User: The target is the type III-A CRISPR-associated protein Csm2 from Catenibacterium mitsuokai: MKSDMEYAEEVIKSLITFGGKWGNVKGLLTVSQIRNILAMSADIYNSVLESSTENLSEDLLDRISYLTVRLYYEAGRNQLVKKFIEKAKLIEKLKNAKTKKDYVDYYHYMEALVAFHRYYGGKDQ

The starting design is a 65-residue minibinder: DKEFEELYQQVSDLYDNVREMAEAMKKSGDATEEDLEELYEAIEILISLAKQLAEYIREAIRRNQ

Here is the predicted structure of the unmutated complex.
């Protein structure tokens, strides 16, 4: 069973090229797009870290639920964002997040995706 | 405008890749139906991104009014 870190790397690498033997077609969302998703995730993460209990409050669960709605919206706007969200299984992971540990694991996974995106996506400056 | 430049570059790069992919398939003559489905997918994504670029430009014009 693959760790989240191993899976995050695989996701990013799988998005760099599609087209198989016929060429290197870059399928990565932009730096701005992935950082926006991390930023939305970070807003909730700070509140989750302050939680005194392992089970997340209904308010935090509602905010996590709303994050999935925002992800559906972003996927609808851009097909490369859609491919990223689907391949990384972001909505699935968020729907299954019920505890502080679950969300913290999601957030660190999201950070790993950003890191591998930067590493394999090359410079954009 | 960084967001514009990123989107434009994304469209430009994908266009070049799709063109190269199509030329390789045509030259080889060995493309399978599965290979052609990948080309269609790449073209669909390119069309989607081009529409986004157009919408970005429309919004930029609206902001300057």
């Amino acid at each position: 069973m693959k760790s989240d870190m191993e899976y995050a790397e695989e996701v990013i690498k799988s998005l760099i090229t599609f087209g198989g033997k016929w060429g290197n077609v870059k399928g990565l969302l932009t730096v701005s797009q992935i950082r926006n998703i991390l930023a939305m995730s970070a807003d909730i993460y700070n509140s989750v870290l302050e939680s005194s209990t392992e089970n997340l409050s209904e308010d935090l669960l509602d905010r996590i639920s709303y994050l999935t709605v925002r992800l559906y919206y972003e996927a609808g706007r851009n097909q490369l964002v859609k491919k990223f969200i689907e391949k990384a299984k972001l909505i699935e992971k968020l729907k299954n997040a019920k505890t502080k540990k679950d969300y913290v694991d999601y957030y660190h996974y999201m950070e790993a995706l950003v890191a591998f995106h930067r590493y394999y996506g090359g410079k954009d400056q | 405008d960084k967001e514009f430049e990123e989107l434009y570059q994304q469209v430009s790069d994908l266009y070049d890749n799709v063109r190269e992919m199509a030329e390789a398939m045509k030259k080889s003559g060995d493309a399978t139906e599965e290979d052609l489905e990948e080309l269609y997918e790449a073209i669909e994504i390119l069309i989607s991104l081009a529409k986004q670029l157009a919408e970005y430009i429309r919004e930029a014009i609206r902001r300057n009014q």

What is the site like?

Reply: It spans a target loop, from F18 to T30, the helical residues S32 and Q33, a mostly helical stretch from A75 to K83, and the terminal Q125. The starting binder has no reliable placement on the target. Every structure and binding outcome here is computed, and nothing is measured.

User: The first step mutates the binder from M to F at position 25 and I to Y at position 45. Is that a gain or a loss for binding?

Reply: A predicted loss, so the starting design stays. The mutations put an aromatic ring on each of helices 1 and 2. Neither version docks convincingly, so contacts cannot explain the difference.

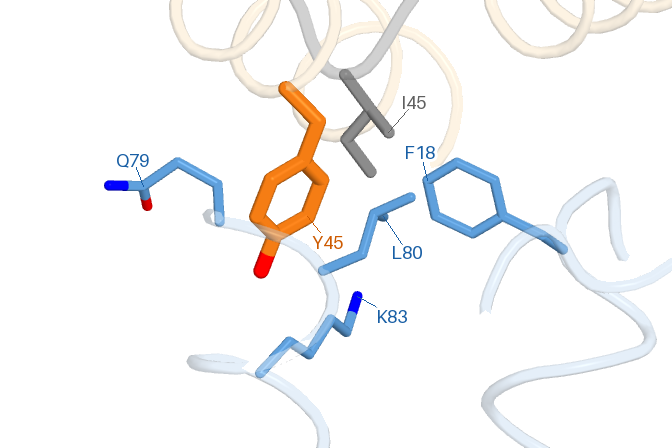
I to Y at position 45 with target F18, Q79, L80 and K83, showing the old side chain gray, the new one orange and target residues blue. Here and below, any dashes link polar atoms that lie close in one sampled model; a bond that most other predictions lack is treated as absent in the text.

User: Does S to L at position 48, with Q to W at position 52, weaken binding?

Reply: Yes, it is predicted to, and both are dropped. They replace polar side chains on helix 2 with bulkier, hydrophobic ones, but there is still no dependable interface to interpret.

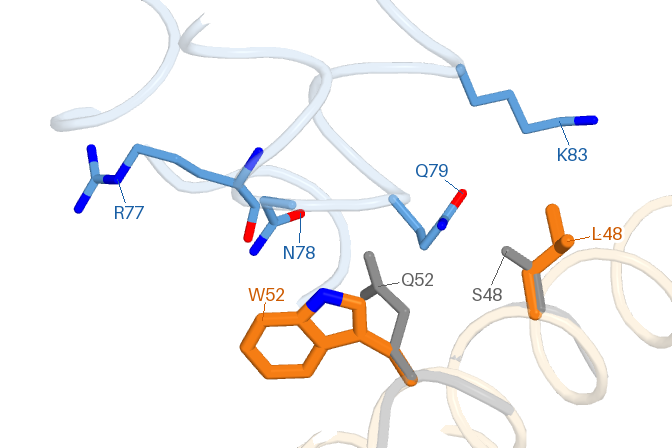
Q to W at position 52 and S to L at position 48 with target R77, N78, Q79 and K83, the old binder overlaid on the new pose.

User: Is S to A at position 48 alone likely to be harmful?

Reply: No, it is predicted to be highly beneficial, making this the best design so far. The binder now takes a defined position, with A48 against target Q79. Alanine favors helices and lacks serine's hydroxyl, so it may steady helix 2 and allow a close fit.

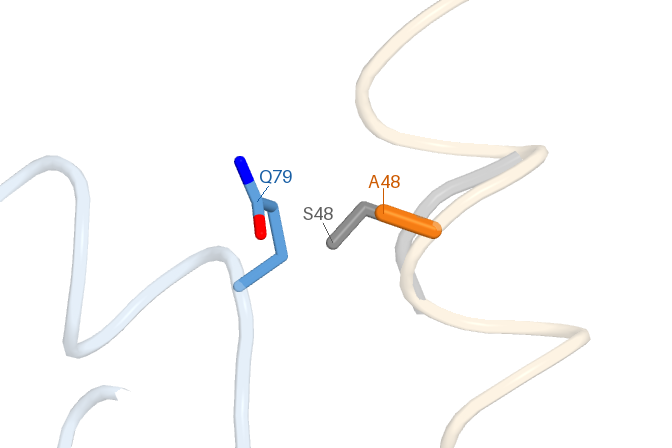
S to A at position 48 with target Q79, the old binder overlaid on the new pose.

User: Is D to Y at position 35, with A to H at position 48, an upgrade?

Reply: No, a large predicted downgrade, so neither stays. On helix 2, Y35 trades aspartate's hydrogen bond to target W22 for one to K21, and binder A31 loses touch with W22. H48 still meets target Q79 but may be too bulky there. Either mutation could be responsible.

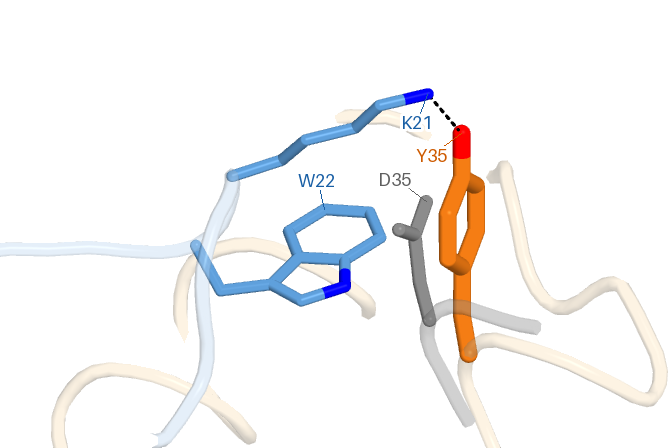
D to Y at position 35 with target K21 and W22.

User: Tell me whether L to M at position 7, with L to K at position 49, gains or loses affinity.

Reply: It loses much of its predicted affinity and is discarded. L7 on helix 1 only grazes target N78, whereas L49 on helix 2 rests against Q79 and L80. The variant has no reliable placement, plausibly because lysine brings charge to a hydrophobic contact.

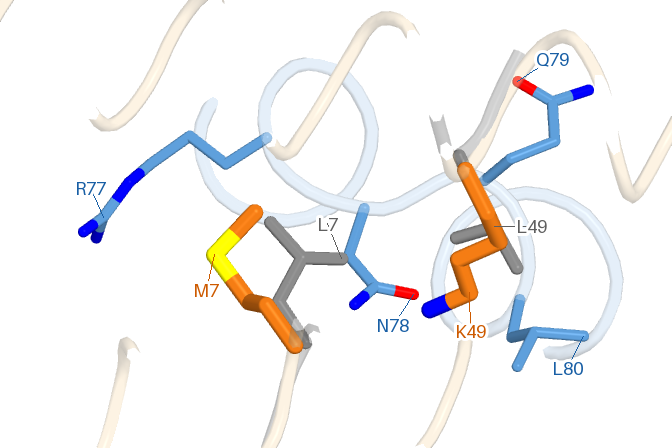
L to K at position 49 and L to M at position 7 with target R77 through L80, the variant overlaid on the earlier pose.

User: Is L to Y at position 14, with A to R at position 24, a gain or a loss?

Reply: A loss in the predictions, so both helix 1 mutations are dropped. L14 lies against target L28, while Y14 meets V25, K26 and L80 instead. R24 keeps alanine's contact with target W22. Binder E6 gains a hydrogen bond to target S32, but Q10 loses its bond to the target's L28 backbone, suggesting that the added bulk shifts the fit.

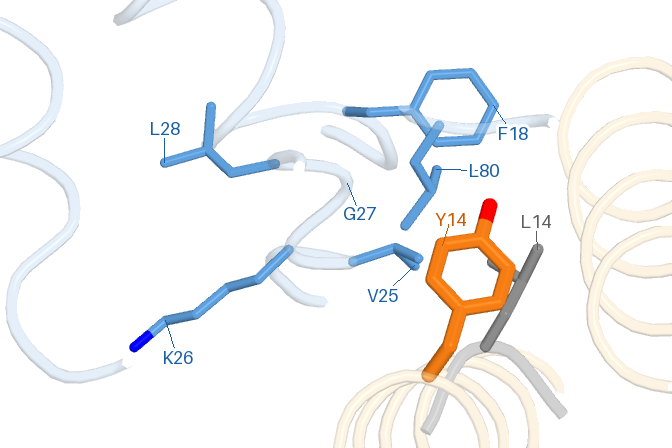
L to Y at position 14 with target V25, K26, L28 and L80.

User: Does Q to V at position 10, with M to V at position 25, weaken binding?

Reply: Yes, predicted binding falls sharply, and neither is kept. On helix 1, Q10 hydrogen-bonds to target Q33, N78 and the L28 backbone, while M25 leans on W22. Valine's side chain cannot make those bonds and is shorter than either, which may explain why the binder no longer docks clearly.

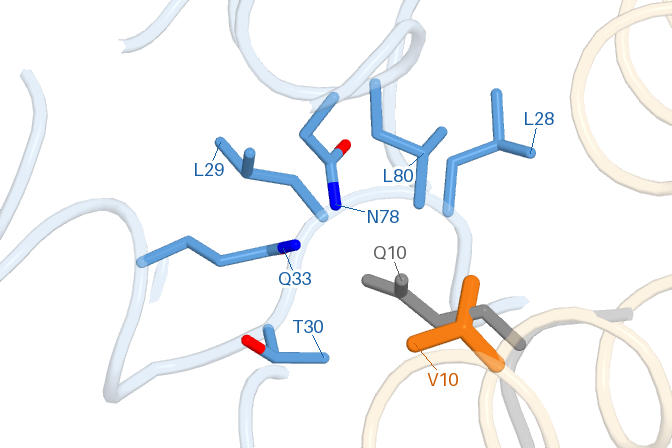
Q to V at position 10 with target L28, Q33, N78 and L80.

User: Is E to D at position 6, with Y to H at position 56, likely to be harmful?

Reply: No, it is expected to be beneficial, and both carry forward. On helix 1, E6 hydrogen-bonds to target T30 and contacts Q33, while the shorter D6 only brushes them. On helix 2, H56 grazes target R77, where tyrosine has no steady contact. The benefit may be indirect: binder L7 now rests on target N78, and binder E59 forms a salt bridge with R77.

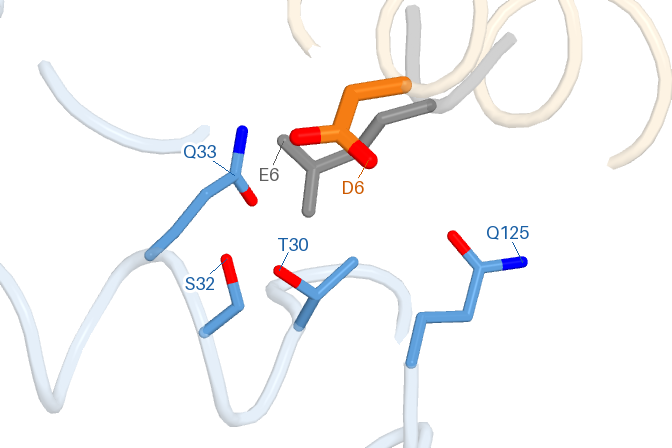
E to D at position 6 with target T30, S32, Q33 and Q125.

User: Is K to Q at position 2, with L to A at position 49, an upgrade?

Reply: No, a steep predicted downgrade from the best design so far, which stays. Position 2 on helix 1 only skims the target either way. A49 gives up leucine's contacts with target Q79 and L80 and merely brushes N78, while binder E41 leaves target F18. Lost hydrophobic bulk at 49 seems the likelier cause.

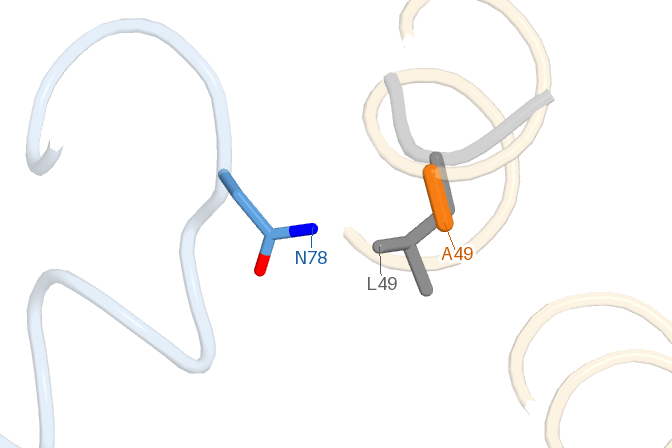
L to A at position 49 with target N78, the old binder overlaid on the new pose.

User: Does L to V at position 49, with Q to R at position 52, gain or lose affinity?

Reply: It loses predicted affinity heavily and is set aside. Q52 on helix 2 lies along target R77 to Q79 and hydrogen-bonds to the G76 and Q79 backbone. The variant lacks a credible docking position. Arginine may be repelled by target R77, and valine may fall short of L80.

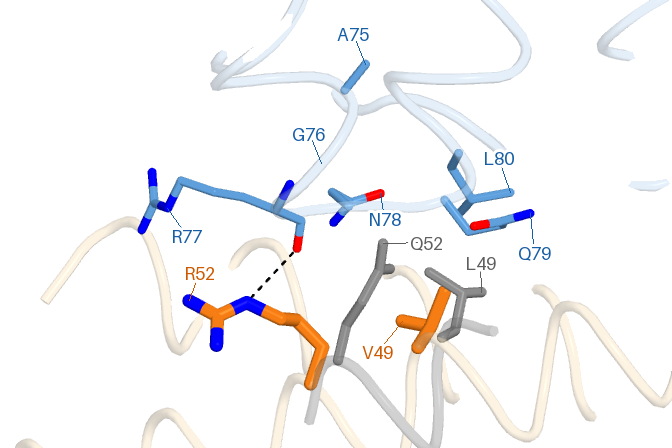
Q to R at position 52 and L to V at position 49 with target A75 through L80.

User: Is E to N at position 20, with Q to D at position 52, a gain or a loss?

Reply: A large predicted loss, so neither stays. Position 20 on helix 1 gives up only a faint contact with target N24. D52 keeps the bond to the target's Q79 backbone but loses the one to G76, and binder I45 comes away from Q79 and L80. Aspartate may be too short to replace glutamine here.

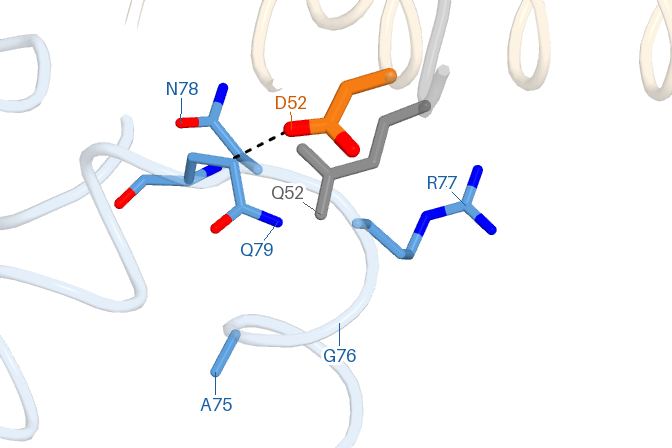
Q to D at position 52 with target A75 through Q79.

User: Does Q to Y at position 9, with D to A at position 13, weaken binding?

Reply: No, it strengthens predicted binding, and both helix 1 mutations join the best design so far. Q9 hardly reaches the target's tail, whereas Y9 lies on L28 and T30 and hydrogen-bonds to the G27 backbone. A13 trades aspartate's contact with target L28 and salt bridge with K123 for contact with K26. Binder D16 gains a salt bridge with K26, and N17 bonds to its backbone. This closer fit to the loop probably outweighs the losses.

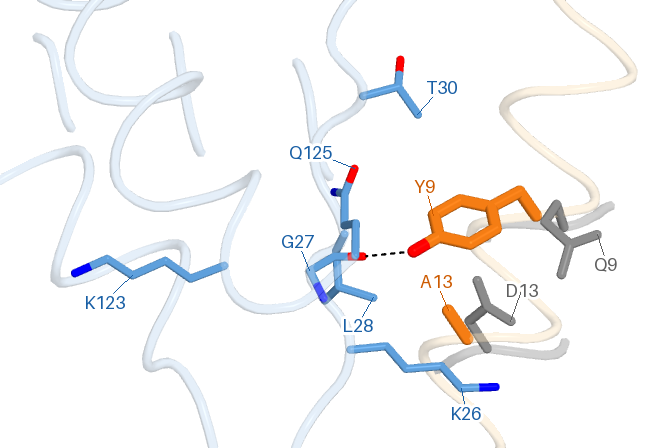
Q to Y at position 9 and D to A at position 13 with target K26, G27, L28, T30 and K123.

User: Is Q to Y at position 10, with L to F at position 14, likely to be harmful?

Reply: Yes, very harmful in the predictions, and both are rejected. Q10's hydrogen bonds and L14's contact with target L28 give way to an uncertain placement. Aromatic rings may crowd this part of the interface, and tyrosine is unlikely to reproduce the bonding of glutamine's amide.

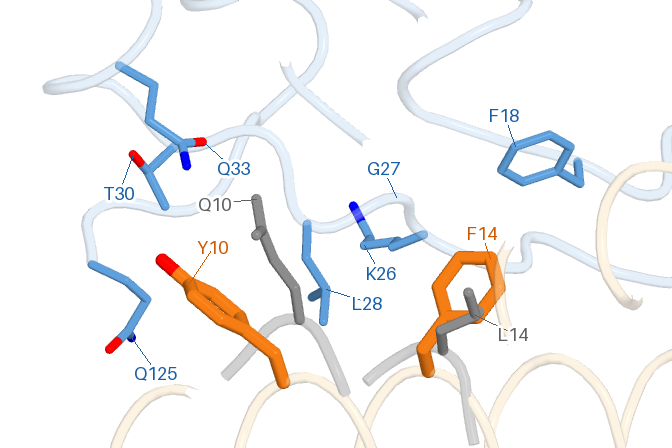
Q to Y at position 10 and L to F at position 14 with target F18, L28, T30 and Q33.

User: Is D to A at position 35, with E to R at position 59, an upgrade?

Reply: No, a major predicted downgrade, so both helix 2 acids remain. A35 still touches target W22 but loses the salt bridge with K21. R59 replaces the salt bridge to target R77 with a nearby like charge. Both changes plausibly hurt, and several contacts with target K26 also disappear.

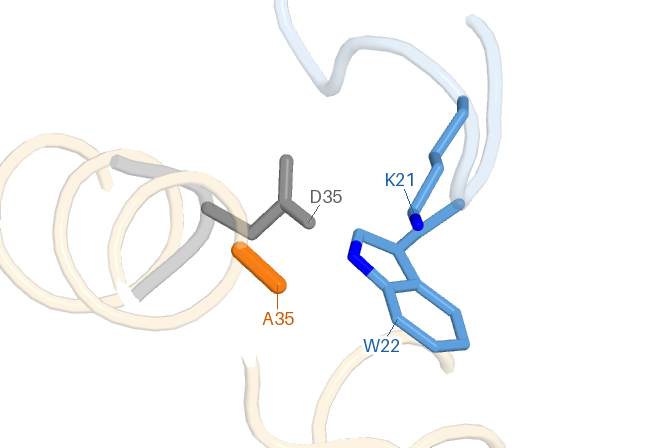
D to A at position 35 with target K21 and W22.

User: Tell me whether Y to Q at position 9, with S to A at position 28, gains or loses affinity.

Reply: It loses modelled affinity and is not kept. Binder A28 on helix 1 touches target W22 just as serine does. Q9, however, loses tyrosine's hold on target G27, L28 and T30, and binder A13 and D16 no longer rest on K26. This suggests that tyrosine contributes, though the step does not isolate it.

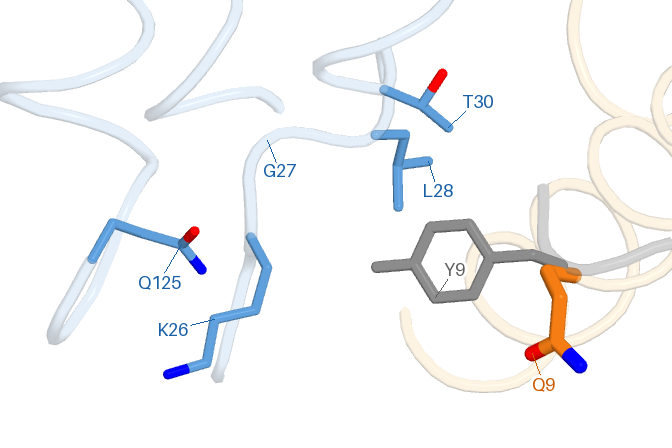
Y to Q at position 9 with target K26, G27, L28 and T30.

User: Is A to I at position 31 a gain or a loss?

Reply: A computed loss, so alanine stays. A31 sits in the loop between the binder's helices and touches target W22, while I31 makes no lasting target contact. Binder L14 gains contact with target F18, but A13 and D16 lose theirs with K26. The branched side chain may fit poorly beside W22 and shift the binder.

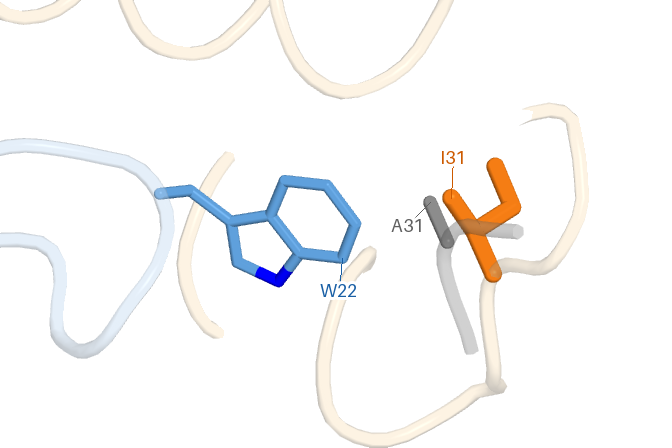
A to I at position 31 with target W22.

User: Does D to Q at position 6, with E to H at position 41, weaken binding?

Reply: Yes, as modelled, and neither carries forward. Q6 preserves the hydrogen bonds that D6 now makes to target T30 and S32. H41 on helix 2 stays against target F18 but loses glutamate's salt bridge with K83. That may be the cost, along with Y9's lost bond to target G27 and lost contacts with K26.

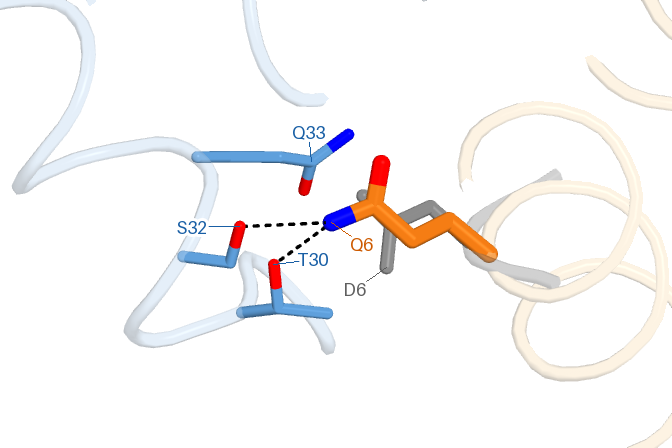
D to Q at position 6 with target T30, S32 and Q33.

User: Which design is best overall?

Reply: The one combining E to D at position 6, Q to Y at position 9, D to A at position 13, S to A at position 48 and Y to H at position 56: DKEFEDLYYQVSALYDNVREMAEAMKKSGDATEEDLEELYEAIEILIALAKQLAEHIREAIRRNQ

It is predicted to bind far better than the start, with a confidently modelled interface.

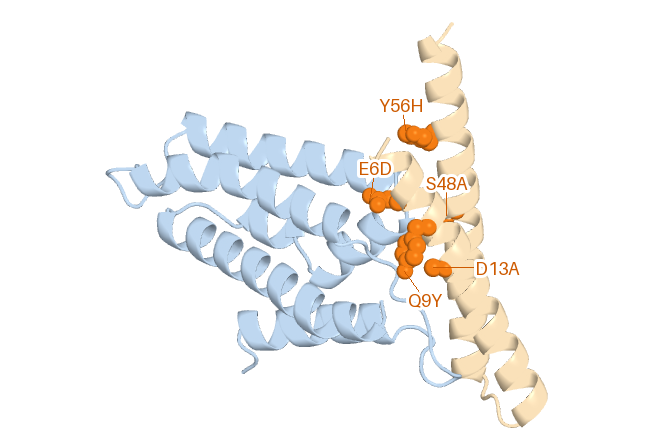
The whole final complex, with the target pale blue, the binder pale orange and side chains that differ from the start as orange spheres.

User: What does this target want from a binder?

Reply: On helix 1, the predictions favor Q10 bonding to target L28, Q33 and N78, flanked by aromatic Y9, small A13 and aliphatic L14 along the target loop. On helix 2, they favor small A48, hydrophobic I45 and L49 against target Q79 and L80, and Q52's amide reaching the target backbone. Binder M21, A24, M25, S28 and A31 surround target W22. The binder acids D16, D35, E41 and E59 pair with target K26, K21, K83 and R77, respectively.

The predictions disfavor bulk at 31 and 48, aromatics at 14, shorter or charged residues at 49, replacing Q10 or Q52, and positive charge near target R77. Only the alanine preferences at 31 and 48 rest on single mutations, so the others are less certain.